Biochemist: The target is a secretion system C-terminal sorting domain-containing protein from Flavobacteriales, or possibly one domain of it: MKHFILFISFLIFTLGTASAQSRFDQDKGSISIYPNPTSATFTIKFDNPSKASSVSIYSIIGNEVMSKKLDGSSKMNFNVQGLKKGKYIVRVFNEDGTTETQSLIKN

The starting binder is an antibody Fv, numbered sequentially along each chain: VH: QVQLVQSGAEVKKPGASVKVSCKASGYTSAHDVINWVRQAPGQGLEWMGDIKLANGDTQYDKKFQGRVTMTRDTSISTAYMELSRLRSDDTAVYYCARSVRYGDKLSTLLVWGQGTTVTVSS VL: DIQMTQSPSFLSASVGDRVTITCRASQGIDFFLAWYQQKPEKAPKRLIYAARLLASGVPSRFSGSGSGTEFTLTISSLQPEDFATYYCQQYYSYPLTFGQGTKLEIK

Here is the predicted structure of the unmutated complex.
Amino acid sequence: MKHFILFISFLIFTLGTASAQSRFDQDKGSISIYPNPTSATFTIKFDNPSKASSVSIYSIIGNEVMSKKLDGSSKMNFNVQGLKKGKYIVRVFNEDGTTETQSLIKN
Amino acid sequence: QVQLVQSGAEVKKPGASVKVSCKASGYTSAHDVINWVRQAPGQGLEWMGDIKLANGDTQYDKKFQGRVTMTRDTSISTAYMELSRLRSDDTAVYYCARSVRYGDKLSTLLVWGQGTTVTVSS
Amino acid sequence: DIQMTQSPSFLSASVGDRVTITCRASQGIDFFLAWYQQKPEKAPKRLIYAARLLASGVPSRFSGSGSGTEFTLTISSLQPEDFATYYCQQYYSYPLTFGQGTKLEIK
């Protein structure tokens, strides 16, 4: 209820700084993941695919449960049917050593 | 490609100051950070601090705080490191190295300058 | 501050050997570890970032592994141009810190 609304409000709040974020988004490997929550698969869309090098998915206790090397595609699909229901962290590693993270909810 | 070109070698007396320059050429961005790393003869690498080129924000290792000043001139894409009250154990090669920073996210040292030898002797 | 301890400090090996260098962090640094190669009179060169990802242009005989506090750099078949000093470096938090280095010499 409130956490989903707060999540949407958080996204709207970050879009409210859009002029600064837009400039940074062009230089940064921004990502979108969908669907989230997911029951079987999700897609990562990369705004700048040439900067991203690898993706890992972690359980909330920090165990790596999935890893894929990226090939420069602007979208990649991930099959998570085998993951238990719960919250996960999707982490994208960039060539400069920085990372991007998103929460993933598996139903 | 970003390249880093440093100023030439310096010989200084104890108690003096030295200012080393690091010119960035090629592609630069609002997220570029210039790190300063030194290496005493026969010794390992020691991070001194960094400066974000776009806004001049600095971070110093506490070992150098009070003696080091890092600045930049954005019109010529150049960073500077000044070390004051030099001692003989400040004799080292001083490197600049480019990283990036998005907010508080740190990165690796991507591109290194050629190094500047600073010798501090009586 | 996070201390980085490498072992061995000095290593003698022959061309063709498999070489392993270890790096230990004094606290958990997740995967925020890089490896650098430095030849005499030269600036360091990045080999590995995010503990295990190979930097562009680096030969595939180099690999990295580990997370948390224990990390390794492996050269699968040592070449003449690999004789150098190797440094690990954490970029988890300020101040950035390096291991003391491992000098790799030809036997």
């Amino acid at each position: 209820m409130k956490h989903f609304i707060l999540f949407i409000s958080f996204l709207i709040f970050t879009l409210g700084t859009a002029s600064a974020q837009s400039r940074f988004d062009q230089d940064k490997g921004s990502i979108s993941i969908y669907p989230n929550p997911t029951s079987a698969t999700f897609t990562i869309k990369f705004d700048n695919p040439s900067k991203a090098s690898s993706v890992s998915i972690y359980s909330i206790i920090g165990n790596e449960v999935m890893s894929k090397k990226l090939d420069g595609s602007s979208k990649m699909n991930f099959n998570v049917q085998g993951l238990k229901k719960g919250k996960y962290i999707v982490r994208v590693f960039n060539e400069d050593g920085t990372t991007e993270t998103q929460s993933l909810i598996k139903n | 490609q970003v390249q880093l070109v440093q100023s030439g070698a310096e010989v200084k007396k104890p108690g003096a100051s030295v200012k080393v320059s690091c010119k960035a050429s090629g592609y630069t961005s609002a997220h570029d950070v210039i790190n300063w790393v030194r290496q005493a003869p026969g010794q390992g690498l020691e991070w001194m601090g960094d400066i974000k080129l776009a806004n001049g924000d600095t971070q110093y290792d506490k070992k150098f705080q009070g003696r080091v000043t890092m600045t930049r001139d954005t019109s010529i894409s150049t960073a500077y490191m000044e070390l004051s009250r030099l001692r003989s154990d400040d004799t080292a090669v001083y490197y600049c190295a480019r990283s990036v920073r998005y907010g508080d996210k740190l990165s690796t040292l991507l591109v290194w300058g050629q190094g500047t030898t600073v010798t501090v002797s009586s | 501050d996070i201390q980085m301890t490498q072992s061995p400090s000095f290593l003698s090996a022959s061309v063709g050997d498999r070489v392993t260098i270890t790096c230990r962090a004094s606290q958990g640094i997740d995967f925020f570890l890089a490896w650098y190669q430095q030849k005499p009179e030269k600036a360091p060169k990045r080999l590995i970032y995010a503990a295990r990802l190979l930097a562009s242009g680096v030969p595939s005989r180099f690999s990295g592994s580990g997370s948390g506090t224990e990390f390794t750099l492996t050269i699968s078949s040592l070449q003449p141009e690999d004789f150098a000093t190797y440094y690990c470096q954490q970029y988890y938090s300020y101040p950035l810190t390096f291991g003391q280095g491992t000098k790799l010499e030809i036997k």

Where do they meet?

Structural biologist: Mainly along target residues 91 to 99, two strands joined by an acidic loop. VH CDR-H3 gathers around target D96, while VL covers target F93, E95 and G97. All the structures and binding effects here are computed, and only experiments could confirm them.

Biochemist: What does the first round, VH Y102→R, do?

Structural biologist: The predicted effect is neutral, so the parent sequence, our best so far, stays. This CDR-H3 tyrosine rests against target K28 and T98. In a shifted pose, arginine touches target D27 and forms a salt bridge with D96, but also meets the positively charged K51. Attraction and repulsion may cancel.

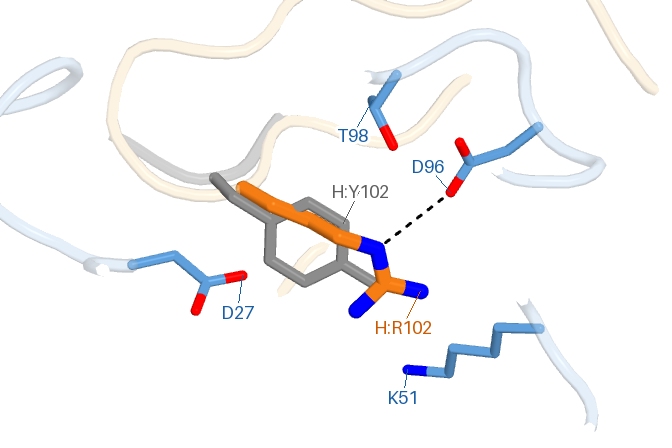
VH Y102→R, old side chain gray and new orange, overlaid in the new pose with target D27, K51, D96 and T98 in blue. The close-ups each come from a single predicted structure, whose polar contacts are dashed; the text goes by what most predictions agree on, which may be fewer bonds.

Biochemist: And VL D30→W + VL Y91→S?

Structural biologist: Together their predicted effect is negative, and neither is kept. VL D30 has no stable contact, whereas VL Y91 in CDR-L3 lies against target G97 and hydrogen-bonds to its backbone. Serine may be too short for that, but the variant cannot be placed reliably, and either mutation could be responsible.

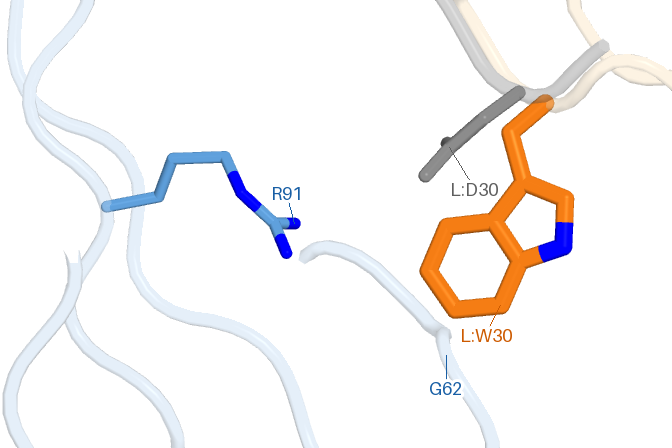
VL D30→W with target G62 and R91.

Biochemist: What about VL F32→S?

Structural biologist: The prediction is negative, so phenylalanine stays. This CDR-L1 ring only grazes target T99, and the variant has no dependable pose, so the contacts explain little.

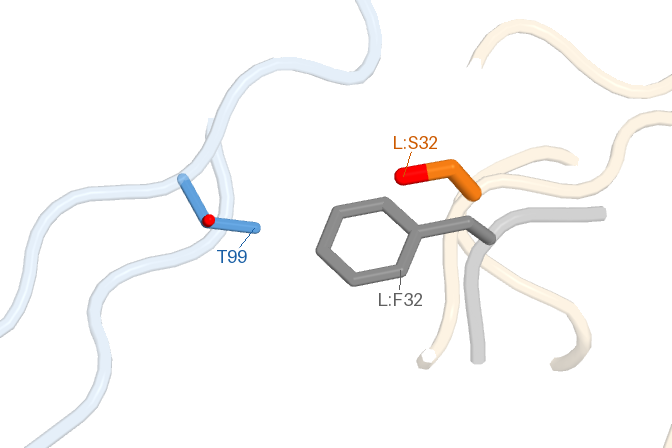
VL F32→S with target T99.

Biochemist: How does VL Y49→H fare?

Structural biologist: Essentially no change is predicted, and it is not adopted. This framework tyrosine hydrogen-bonds to target S53 and leans on E95 and G97; histidine retains just the E95 contact. VH K105 and T108 lose their hydrogen bonds to the target backbone, while VH S107 gains a bond to the backbone of target D96, perhaps compensating in part.

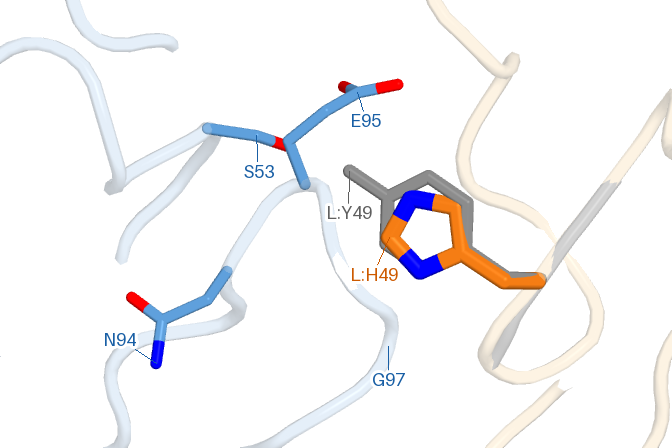
VL Y49→H, overlaid in the new pose, with target S53, N94, E95 and G97.

Biochemist: And VL Y49→K?

Structural biologist: Its predicted effect is also neutral, so tyrosine remains. In a different pose, lysine gives up target S53 and G97 for a salt bridge with E95 and hydrogen bonds to the backbone of S50 and A52. It looks like an even exchange.

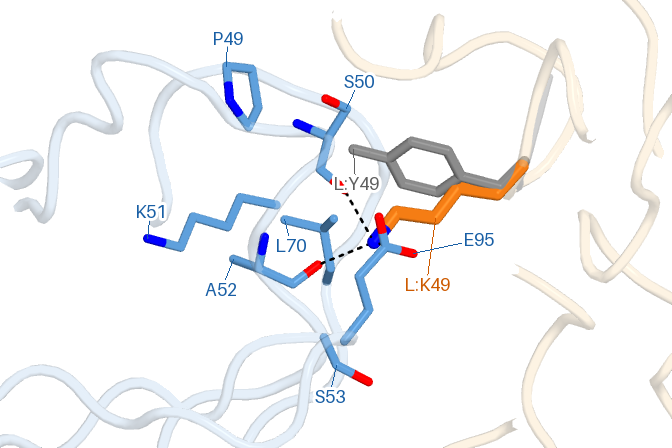
VL Y49→K, overlaid in the new pose, with target S50, A52, S53 and E95.

Biochemist: What happens with VL F31→N?

Structural biologist: The predicted effect is strongly negative, and the mutation is dropped. In CDR-L1, phenylalanine lies against target R91, F93 and T99; with asparagine, no convincing complex emerges. A polar amide probably makes a poor neighbour for the target's F93 ring.

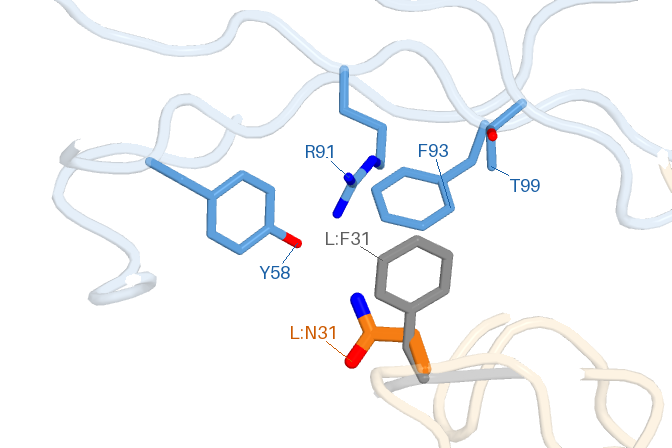
VL F31→N, laid onto the earlier pose, with target Y58, R91, F93 and T99.

Biochemist: What about VH S107→L?

Structural biologist: It has a large negative predicted effect, so serine stays. This small CDR-H3 residue tucks against target D96. The leucine variant has no reliable placement, which suggests too little room for a branched, nonpolar side chain.

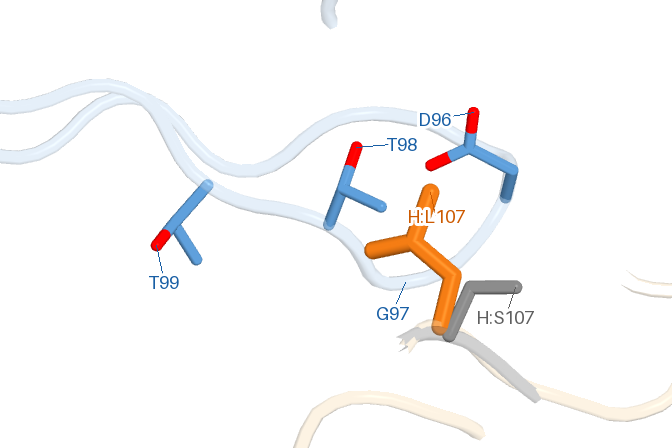
VH S107→L, laid onto the earlier pose, with target D96, G97, T98 and T99.

Biochemist: And VH S107→F?

Structural biologist: Again the prediction is strongly negative, and the parent sequence stands. The pose is uncertain, but a ring would plausibly crowd target D96 where serine fits.

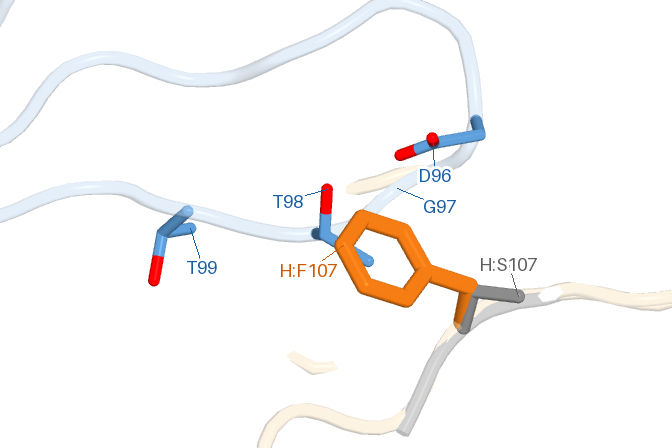
VH S107→F, laid onto the earlier pose, with target D96 through T99.

Biochemist: What does VH T108→S do?

Structural biologist: Its computed effect is negative, so it is set aside. This CDR-H3 threonine hydrogen-bonds to the backbone of target D96, partly through its own backbone. Serine could in principle do likewise, yet gives no trustworthy pose. Threonine's methyl group may help hold the loop in shape.

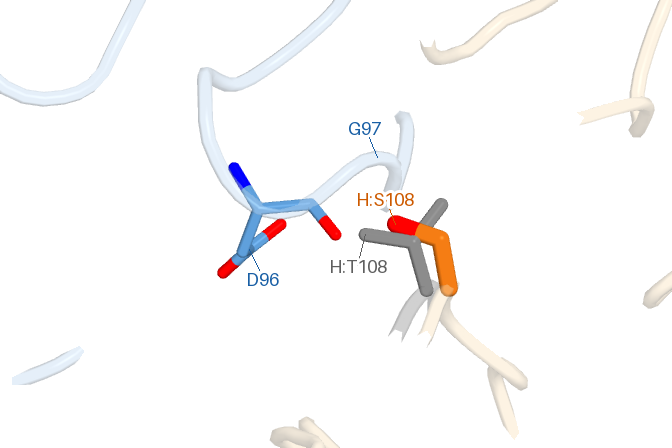
VH T108→S, laid onto the earlier pose, with target D96 and G97.

Biochemist: How about VL L53→T?

Structural biologist: That comes out negative in the prediction and is not kept. Leucine in CDR-L2 sits against target F93. The variant's position is unresolved, but shorter, more polar threonine probably covers that ring less well.

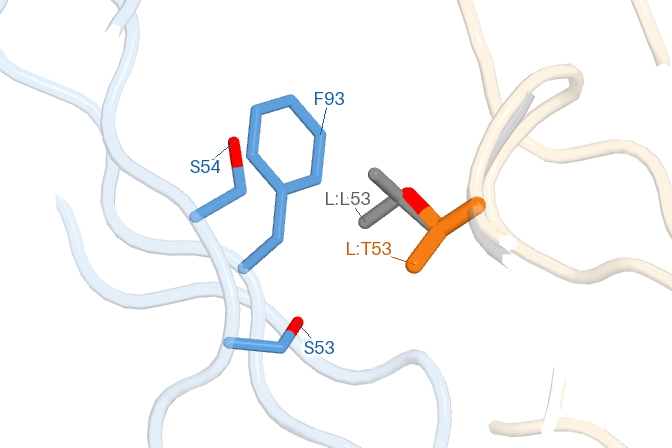
VL L53→T, laid onto the earlier pose, with target S53, S54 and F93.

Biochemist: And VH V100→Y + VL R52→Q?

Structural biologist: The pair has a negative predicted effect, leaving the parent sequence unchanged. VH V100 touches target D96, while VL R52 hydrogen-bonds to target S56 and forms a salt bridge with E64. Tyrosine adds bulk and glutamine removes a charge, but there is no dependable pose, and their contributions cannot be separated.

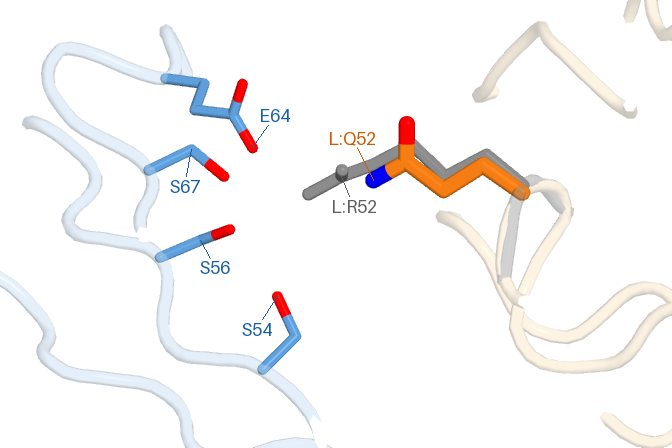
VL R52→Q, laid onto the earlier pose, with target S54, S56, E64 and S67.

Biochemist: What about VL F31→V?

Structural biologist: The predicted effect is strongly positive, and this becomes the parent sequence. Where phenylalanine touches target R91, F93 and T99, valine meets only F93, and VL F32 now settles against target T99. Given the asparagine result, the position seems to favor a side chain that is nonpolar as well as compact, perhaps letting CDR-L1 sit closer.

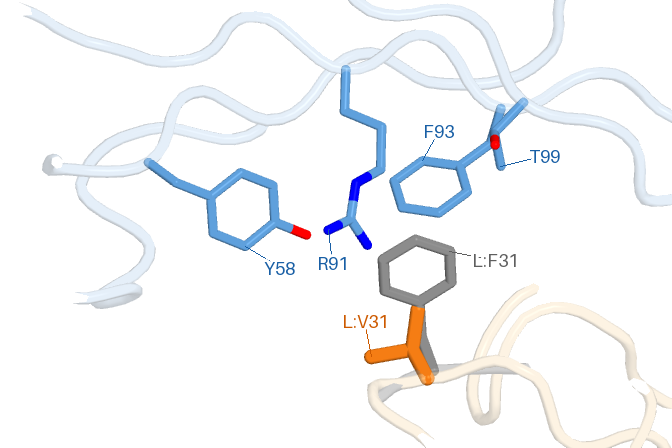
VL F31→V with target Y58, R91, F93 and T99.

Biochemist: How does VH S107→F fare on this parent sequence?

Structural biologist: The prediction remains strongly negative, so serine is retained. Its contact with target D96 again gives way to an uncertain pose, suggesting that the VL change makes no extra room here.

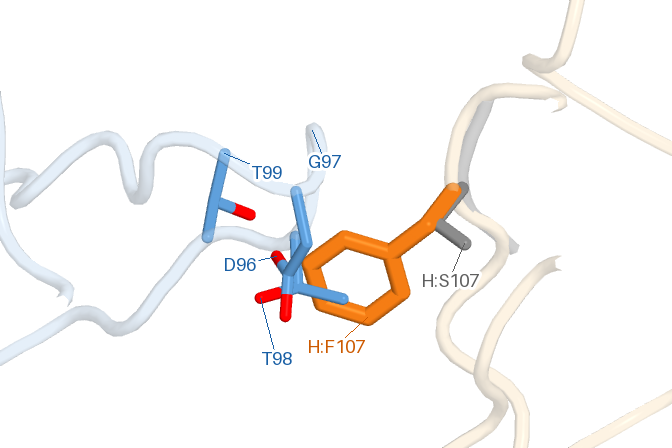
VH S107→F, laid onto the earlier pose, beside target D96, G97, T98 and T99.

Biochemist: And VH D104→I + VL Y92→R?

Structural biologist: Their joint predicted effect is positive, and both enter the parent sequence. Neither original residue has a stable target contact. The pose shifts and VH I104 in CDR-H3 reaches target Q26, while VL R92 in CDR-L3 still has no regular partner. The added packing may help, as may a more positive charge near an acidic site, but neither mutation can be credited alone.

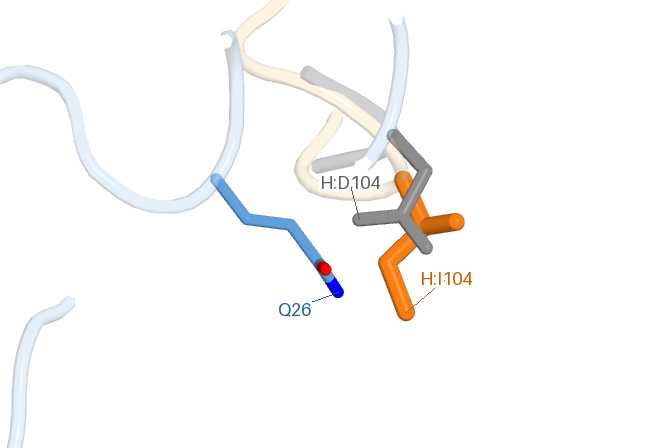
VH D104→I, overlaid in the new pose, with target Q26.

Biochemist: What does VL L53→F do?

Structural biologist: It has a positive predicted effect and is carried forward. Phenylalanine keeps leucine's contact with target F93 and extends to S54. As the pose shifts, VL A50 leaves target F93 and VH Y102 gains a hydrogen bond to target D96. Together with the threonine result, this suggests that a broad nonpolar surface suits the position.

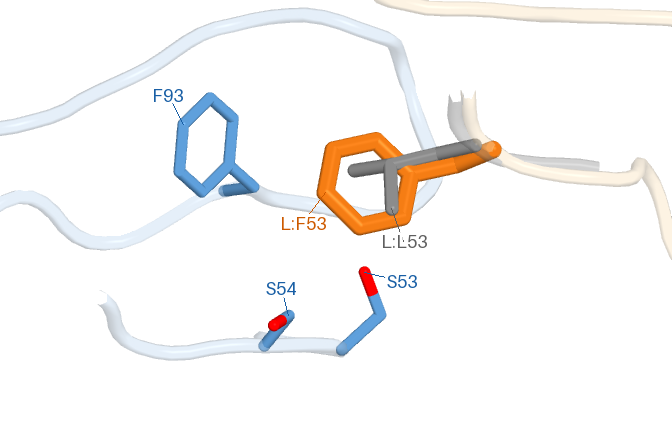
VL L53→F with target S53, S54 and F93.

Biochemist: What about VH S107→K?

Structural biologist: A large negative effect is predicted, so it is discarded. Serine's neighbour, target D96, offers lysine an opposite charge, yet no credible pose results. As with leucine and phenylalanine, size is the likely obstacle.

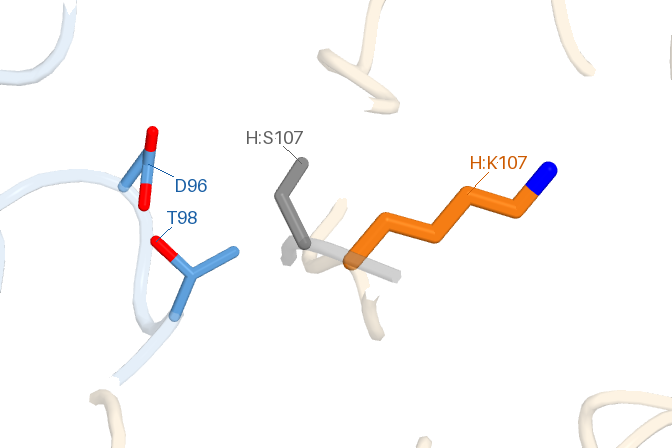
VH S107→K, laid onto the earlier pose, with target D96 and T98.

Biochemist: And VL F32→S on the current parent sequence?

Structural biologist: The predicted effect is negative again, and phenylalanine stays. The ring now rests on target T99, whereas serine makes no lasting contact, so lost packing is a reasonable explanation.

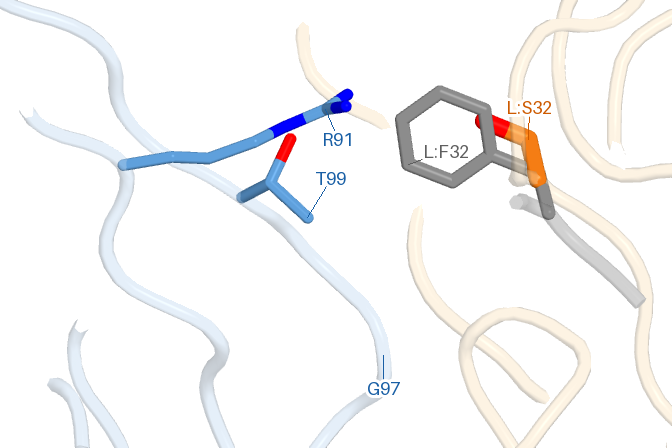
VL F32→S with target R91, G97 and T99.

Biochemist: How does VH Y102→I fare?

Structural biologist: The prediction is about level, so the parent sequence holds. Tyrosine here touches target K28, P49, S50 and T98 and hydrogen-bonds to S50 and D96. Isoleucine keeps only P49, but in the shifted pose VH K105 forms a salt bridge with target E100, which may offset the loss.

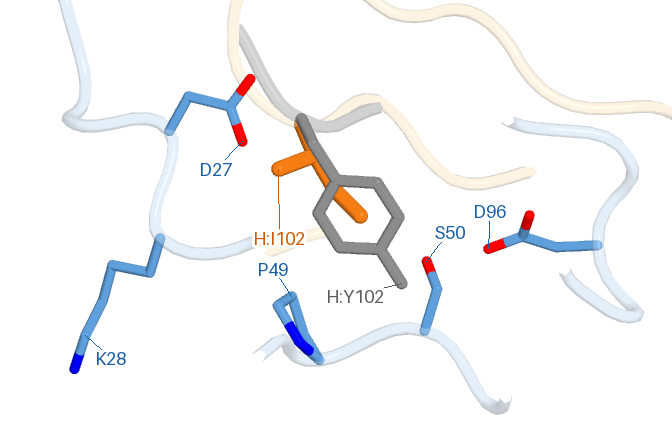
VH Y102→I, overlaid in the new pose, with target D27, K28, P49, S50 and D96.

Biochemist: Which design ranks highest overall?

Structural biologist: The one carrying VH D104→I + VL F31→V + VL L53→F + VL Y92→R: VH: QVQLVQSGAEVKKPGASVKVSCKASGYTSAHDVINWVRQAPGQGLEWMGDIKLANGDTQYDKKFQGRVTMTRDTSISTAYMELSRLRSDDTAVYYCARSVRYGIKLSTLLVWGQGTTVTVSS VL: DIQMTQSPSFLSASVGDRVTITCRASQGIDVFLAWYQQKPEKAPKRLIYAARFLASGVPSRFSGSGSGTEFTLTISSLQPEDFATYYCQQYRSYPLTFGQGTKLEIK

Its predicted binding is far better than that of the start, with a confidently modelled interface. That includes salt bridges from VH K52 to target D27 and from VL D30 to target R91, although VL V31 no longer makes a steady contact itself.

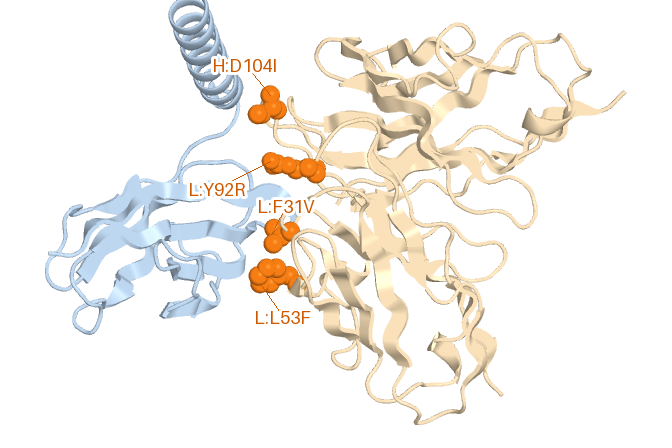
The final complex, with the target pale blue, the binder pale orange and side chains that differ from the start as orange spheres.

Biochemist: So what does this target want from a binder?

Structural biologist: The predictions favor a close fit around target D96, with a small serine at VH 107 and threonine at VH 108, flanked by VH V100 and L110. Near target F93 and T99, they favor a compact nonpolar residue at VL 31 and aromatic rings at VL 32 and 53. The best design also keeps polar links from VL R46 and Y91 to the target backbone and from VL R52 to target E64, though no round isolates their value.

VH 102 and VL 49 tolerate the alternatives tried. The changes the predictions most disfavor are a larger side chain at VH 107, even one with a complementary charge, and a polar amide at VL 31, followed by small polar residues at VL 32 or 53 and serine at VH 108.